Q: How does a small protein grip a surface crowded with acidic side chains, mixed with arginines and a few hydrophobic groups? That is the problem at this site on YjhB, a NUDIX-family ADP-ribose pyrophosphatase from Actinomycetes.

The target: MAKPGSYVLGATCVAFEARGRVLLNLRRSPERWELPGGLVETGEAIHDAAERETFEETGVVVRVRGLIGMYQHPSRGILAGLFVADHVTGEPGPSDESISAEWVEVETALDRLHPLYKPRLQDVLAAQRTATLRIHEGQRQLAQLLPCDNPAARRGGRTSGPRCELRATMPGERS

The starting minibinder, of 70 residues: MKLRVKMKAQGVDLSEVLKDDKRIAKKEGNILTAEYSLEDLKELRRADKKMRKRVRKKGGSFVIKVIEKV

A: Charged groups give up water as an interface forms, so they generally need polar partners in return. All the structures and binding effects here are a prediction model's presumably sensible guesses, and none is measured. Each design is built on the best so far, called the reference, and compared with it.

Q: Binder Lys65, on strand 4, forms a salt bridge with target Asp48. In which direction does swapping lysine 65 to threonine push predicted binding?

A: Downward. No reliable bound arrangement emerges. Threonine cannot form that salt bridge, though this alone doesn't establish the cause.

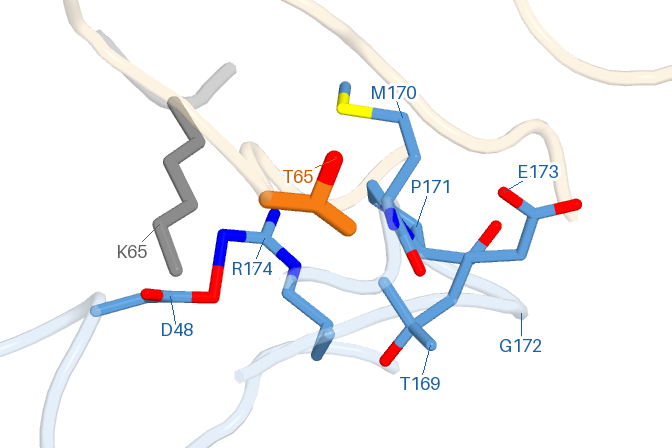
Lysine 65 to threonine is overlaid on the reference pose near target Asp48, with the old side chain gray, the new one orange and target residues blue. These views use one predicted model apiece and draw its polar contacts as dashes; some don't hold up in repeat predictions, and the text doesn't count them.

Q: On the same strand, Ile64 has no steady contact and Glu68 grazes target Arg63. Is isoleucine 64 to aspartate with glutamate 68 to glutamine a neutral change?

A: No, it's predicted to be detrimental, and the binder's placement becomes uncertain. Aspartate suits strands poorly and might be repelled by the acidic surface, but either swap could be responsible.

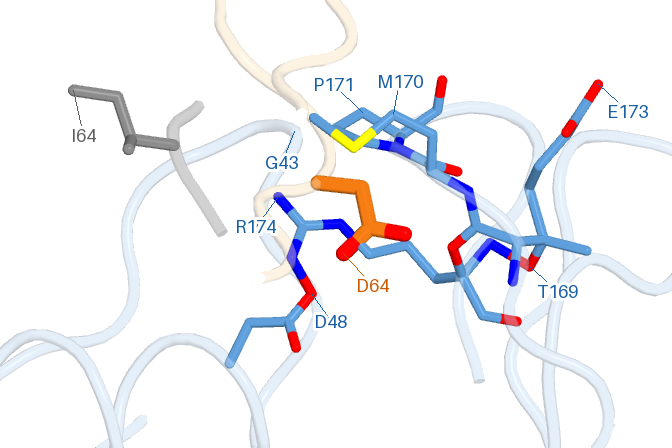
Isoleucine 64 to aspartate is overlaid on the reference pose, with target Gly43 and Asp48.

Q: Binder Lys6, on strand 1, has no steady partner, while Leu41, on helix 1, rests against target Phe55. Are lysine 6 to glutamate and leucine 41 to aspartate tolerated together?

A: No, predicted affinity is lost. The complex is poorly defined. A charge beside an aromatic face is a plausible cost, although the two effects aren't separated.

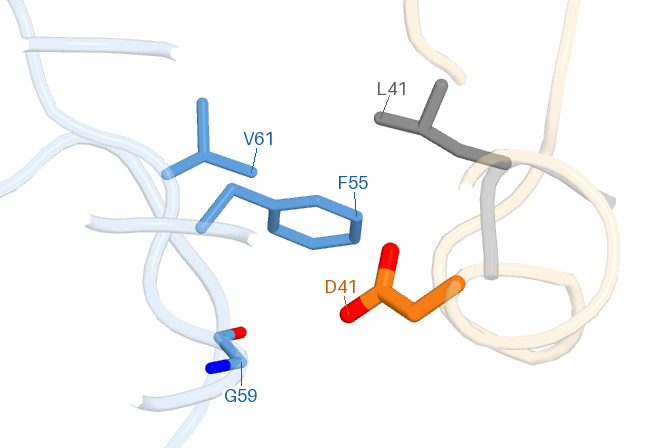
Leucine 41 to aspartate is overlaid on the reference pose, with target Phe55 and Val61.

Q: Binder Arg45, on helix 1, lies against target Phe55 and the like-charged target Arg52. Suppose we swap arginine 45 to glutamate, plus lysine 65 to tyrosine at the bridge to target Asp48. Is that an upgrade?

A: No, a predicted downgrade, with no dependable docking. Any relief from repulsion is apparently outweighed by what the pair of swaps costs.

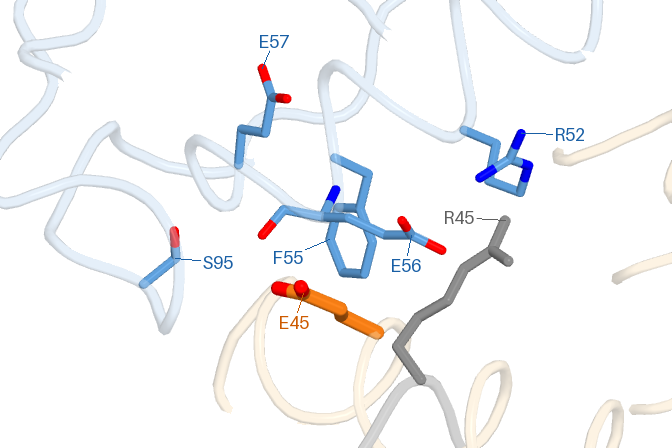
Arginine 45 to glutamate is overlaid on the reference pose, with target Arg52, Phe55 and Glu56.

Q: Binder Met7, on strand 1, makes no lasting contact. Characterise the outcome of methionine 7 to lysine with lysine 65 to tryptophan, again replacing the partner of target Asp48.

A: Predicted binding is about unchanged, so the reference stays. The binder shifts, laying Trp65 against target Arg52 and Phe55 and its Leu44 against that same ring, while its Val66 leaves target Val61 and Arg63. Gains and losses may roughly cancel.

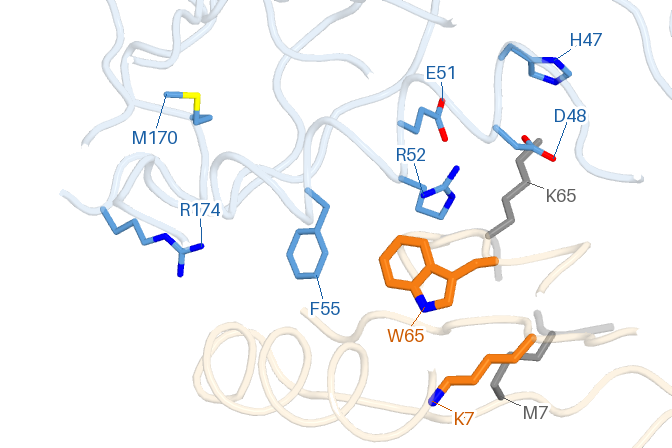
Lysine 65 to tryptophan and methionine 7 to lysine appear with target Asp48, Arg52 and Phe55.

Q: Binder Met1, in the opening loop, touches target Thr89. Does methionine 1 to glutamine, with lysine 65 to threonine opposite target Asp48, leave affinity intact?

A: No, predicted affinity actually increases greatly, and this becomes the reference. Gln1 has no steady contact, and Thr65 only brushes target Asp48. The binder shifts: its Arg45 gains a hydrogen bond to the backbone of target Pro94, its Asp48 meets target Glu56, and its Val63 meets target Glu41. Since Thr65 alone fares worse, Gln1 makes the difference in this pairing, perhaps by letting the binder reseat.

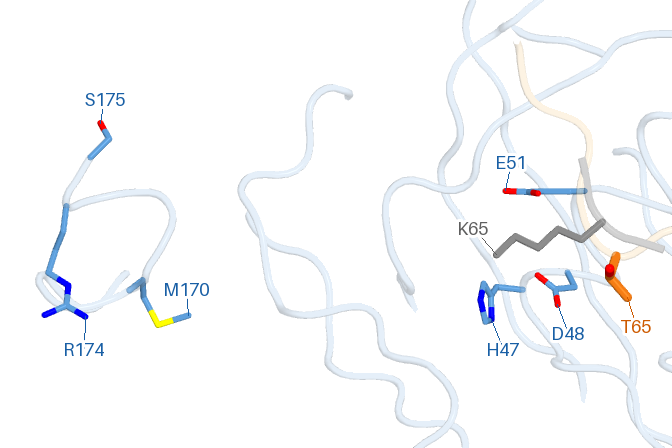
Lysine 65 to threonine appears with target His47, Asp48 and Glu51.

Q: Binder Arg45 now hydrogen-bonds to the target backbone at Phe55, Glu56, Glu57 and Pro94. Further along helix 1, binder Arg52 forms salt bridges with target Glu41 and Glu56. Which way do arginine 45 to threonine and arginine 52 to tyrosine push binding?

A: Steeply downward in the prediction, which finds no convincing complex. Both replacements lack arginine's charge and flexible reach, so either could undo this polar network.

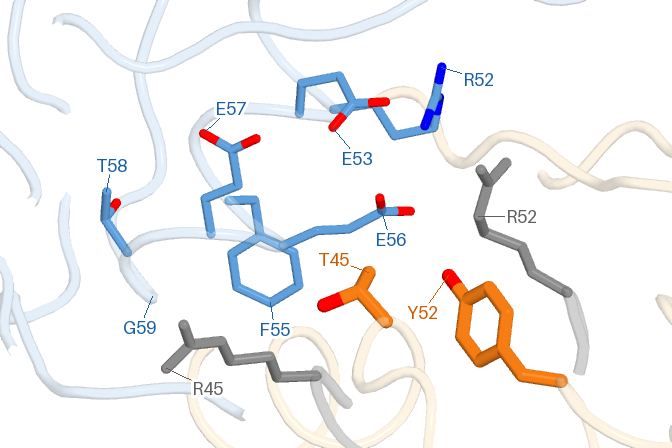
Arginine 45 to threonine and arginine 52 to tyrosine are overlaid on the reference pose, with target Phe55, Glu56 and Glu57.

Q: Is arginine 52 to histidine alone, between those two target glutamates, neutral for binding?

A: No, it's predicted to be highly detrimental. The binder has no clear placement. Histidine is shorter and mostly uncharged, so it probably cannot hold both carboxylates.

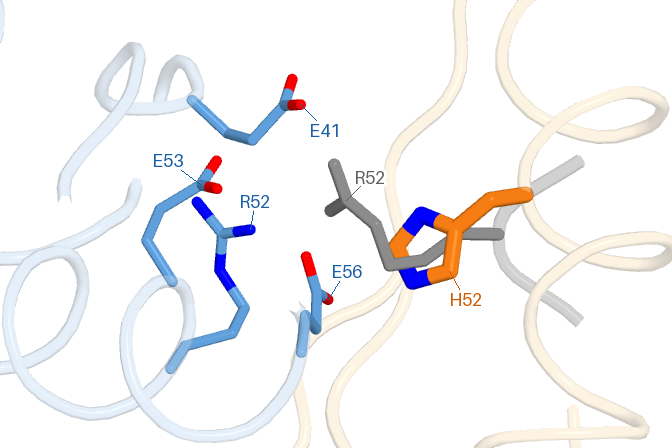
Arginine 52 to histidine is overlaid on the reference pose, with target Glu41 and Glu56.

Q: Binder Lys8, on strand 1, hydrogen-bonds to the backbone of target Gly43. Is lysine 8 to threonine tolerated without loss of affinity?

A: No, much of the computed affinity is lost, and the docking is unresolved. Threonine may be too short to reach that target loop.

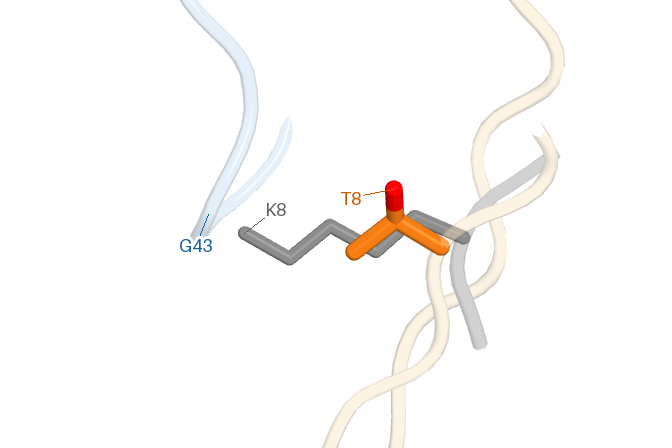
Lysine 8 to threonine appears with target Gly43.

Q: Suppose we swap glutamine 10 to phenylalanine, at a strand 1 position without a steady partner, and arginine 52 to glutamate, facing target Glu41 and Glu56. Is that an upgrade?

A: No, a large predicted downgrade, without a trustworthy structure. Reversing the charge likely turns attraction into repulsion, while the share of binder Phe10 is unknown.

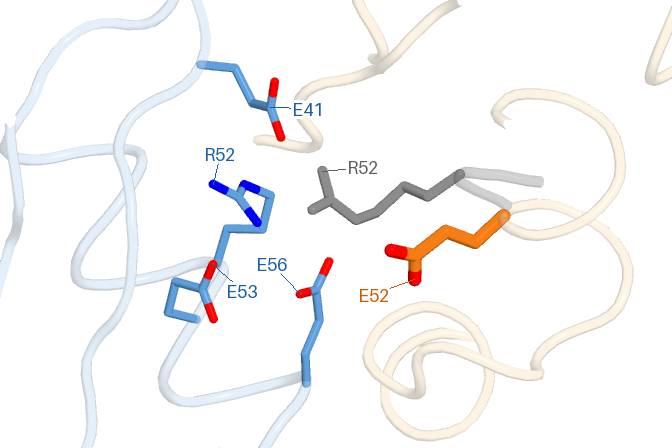
Arginine 52 to glutamate is overlaid on the reference pose, with target Glu41 and Glu56.

Q: Binder Arg56, on helix 1, also pairs with target Glu41, and binder Thr65 skims target Asp48. Characterise arginine 56 to alanine with threonine 65 to aspartate.

A: Severely impaired binding, as modelled. The binder sits in a different pose, where Ala56 has no steady contact and Asp65 makes a backbone hydrogen bond with target Arg63. Losing a salt bridge and adding an acid near acids could each disfavor the earlier arrangement.

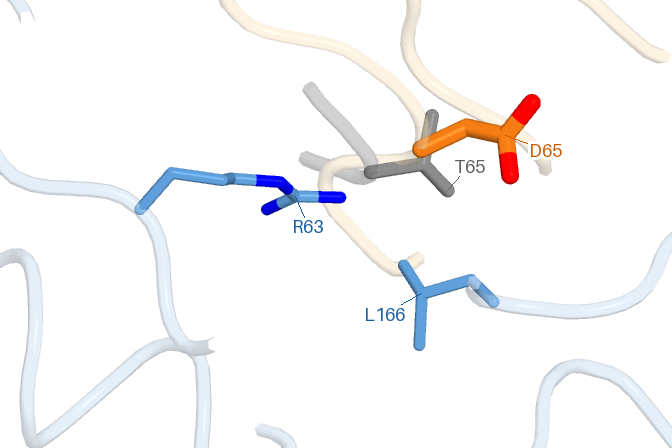
Threonine 65 to aspartate appears with target Arg63 and Leu166, the old binder overlaid on the new pose.

Q: Binder Val63, on strand 4, nestles against target Glu41, Glu44 and Arg52. Does valine 63 to serine leave affinity intact?

A: No, predicted affinity drops sharply, and no settled binding mode remains. Charged side chains have hydrocarbon stems, which valine probably covers better than small, polar serine.

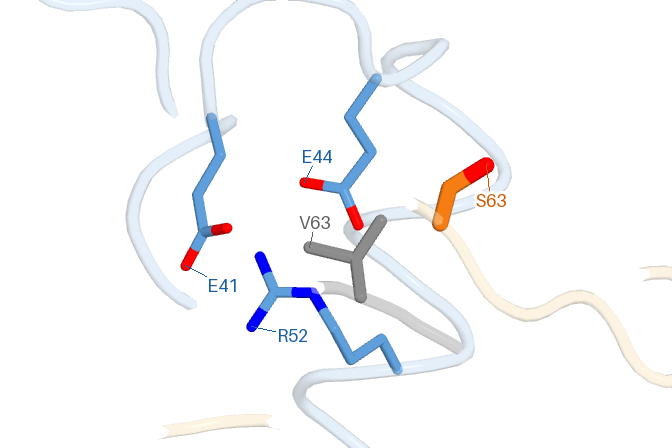
Valine 63 to serine appears with target Glu41, Glu44 and Arg52.

Q: Binder Ile67, on strand 4, contacts target Phe55 and Val61 and makes a backbone hydrogen bond with target Arg63. In which direction does binding move with isoleucine 67 to tyrosine, plus arginine 56 to tyrosine at the bridge to target Glu41?

A: Far downward, by prediction. The bound geometry is uncertain, but crowding of the hydrophobic patch and loss of the salt bridge are both candidate causes.

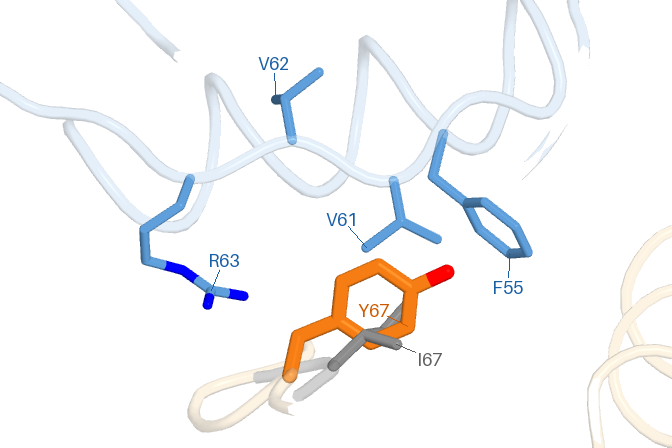
Isoleucine 67 to tyrosine is overlaid on the reference pose, with target Phe55, Val61 and Arg63.

Q: Binder Lys69, late in strand 4, leans on target Val88 and hydrogen-bonds to its backbone. Is lysine 69 to valine tolerated alongside arginine 52 to tyrosine, opposite the target's glutamate pair?

A: No, the expected affinity loss is large, with no credible placement. It fits a need for arginine at binder position 52, though Val69 may contribute.

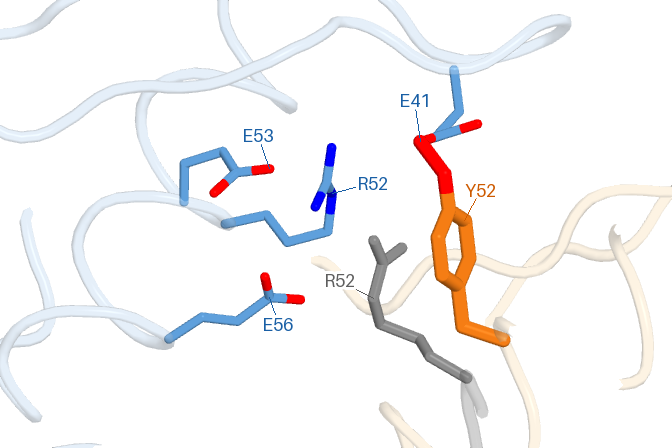
Arginine 52 to tyrosine appears with target Glu41 and Glu56.

Q: Binder Thr65 hardly reaches target Asp48, and its neighbor Val66 now has no steady contact. Suppose we swap threonine 65 to asparagine and valine 66 to arginine. Is that an upgrade?

A: Yes, a predicted upgrade, and both swaps enter the reference. Asn65 remains a marginal contact, while Arg66 forms salt bridges with target Asp48 and Glu51 and lies against target Arg63 despite their like charges. The bridges are a plausible explanation, but neither swap is seen alone.

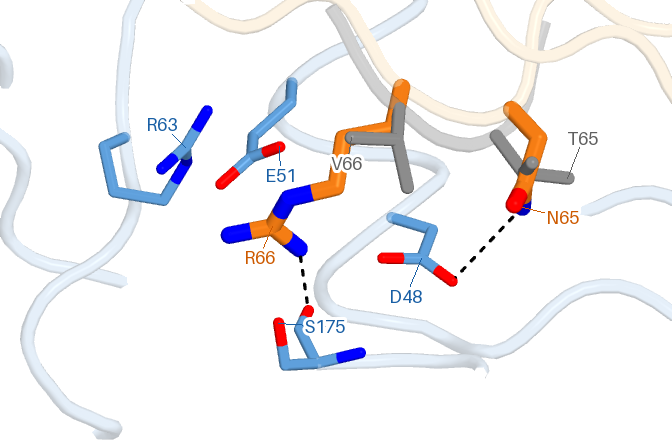
Valine 66 to arginine and threonine 65 to asparagine appear with target Asp48, Glu51 and Arg63.

Q: In this reference, binder Ile64 rests on target Phe55, and binder Asn65 grazes target Asp48. Characterise isoleucine 64 to lysine with asparagine 65 to methionine.

A: Impaired binding is predicted. Lys64 pairs with target Asp48 and Met65 meets target Phe55, but the binder shifts, and its Val63 leaves target Glu41 and Arg52. The new contacts may not repay those they displace.

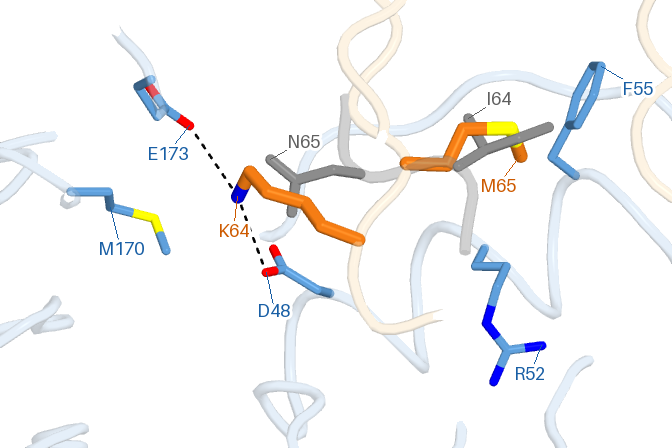
Isoleucine 64 to lysine and asparagine 65 to methionine appear with target Asp48 and Phe55, the old binder overlaid on the new pose.

Q: Binder Lys6 still lacks a steady partner, and binder Arg52 still spans target Glu41 and Glu56. Do lysine 6 to glutamate and arginine 52 to lysine leave affinity intact?

A: No, computed affinity drops heavily. Glu6 makes no steady contact, Lys52 keeps only the bridge to target Glu56, and binder Arg45 loses some bonds to the target backbone. Arginine's broad, forked tip may matter beyond its charge, although an effect of Glu6 can't be excluded.

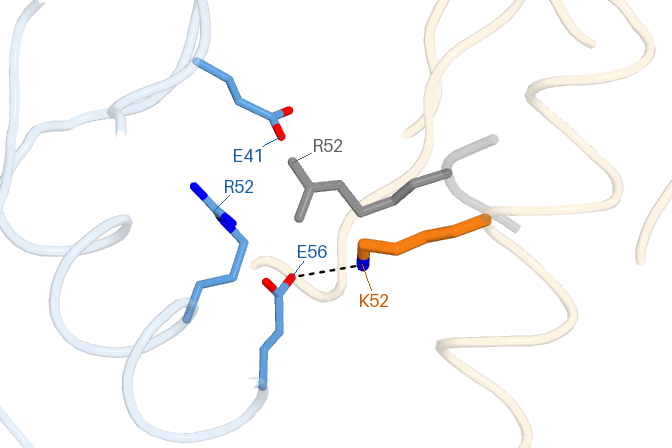
Arginine 52 to lysine appears with target Glu41, Arg52 and Glu56.

Q: Binder Leu38, in a loop before helix 1, lightly touches target Thr89. In which direction does leucine 38 to glutamate push binding?

A: Upward in the prediction, making this the reference. Glu38 hydrogen-bonds to target Thr89 and binder Leu41 gains contact with target Val61, though binder Arg45 loses its bond to target Gly93. A polar partner probably suits the threonine hydroxyl better than leucine does.

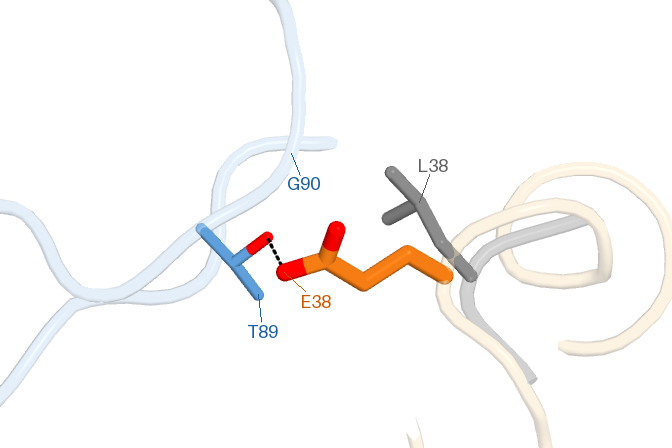
Leucine 38 to glutamate appears with target Thr89 and Gly90.

Q: Which design is best overall?

A: That one. It carries methionine 1 to glutamine, leucine 38 to glutamate, lysine 65 to asparagine by way of threonine, and valine 66 to arginine. It is predicted to bind far better than the start, with a confidently modelled interface.

Its sequence: QKLRVKMKAQGVDLSEVLKDDKRIAKKEGNILTAEYSEEDLKELRRADKKMRKRVRKKGGSFVINRIEKV

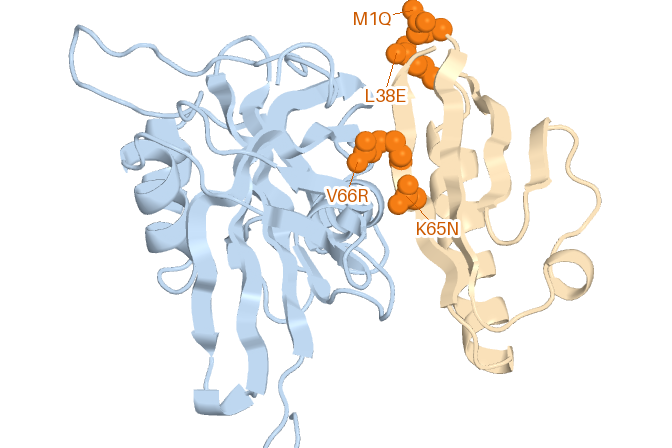
The final complex shows the target in pale blue and the binder in pale orange, with side chains that differ from the start as orange spheres.

Q: What does this target want from a binder?

A: The predictions favor long, basic side chains around a hydrophobic center. Binder Leu41, Leu44, Ile64 and Ile67 cover target Phe55. Around them, binder Arg52 spans target Glu41 and Glu56, with binder Arg56 sharing the former, while binder Arg66 pairs with target Asp48 and Glu51. Binder Arg45 and Lys69 bond to the target backbone.

Single swaps give the clearest preferences on the binder: arginine over histidine at 52, valine over serine at 63, lysine over threonine at 8, and glutamate over leucine at 38. Position 65 depends on context, with a small, neutral polar residue favored in the company of Gln1.

The predictions disfavor replacing the helix's interface arginines, and putting charges or extra bulk into the hydrophobic center, though much of that evidence comes from paired swaps. They also favor judging the whole interface, since a new salt bridge can come with losses elsewhere.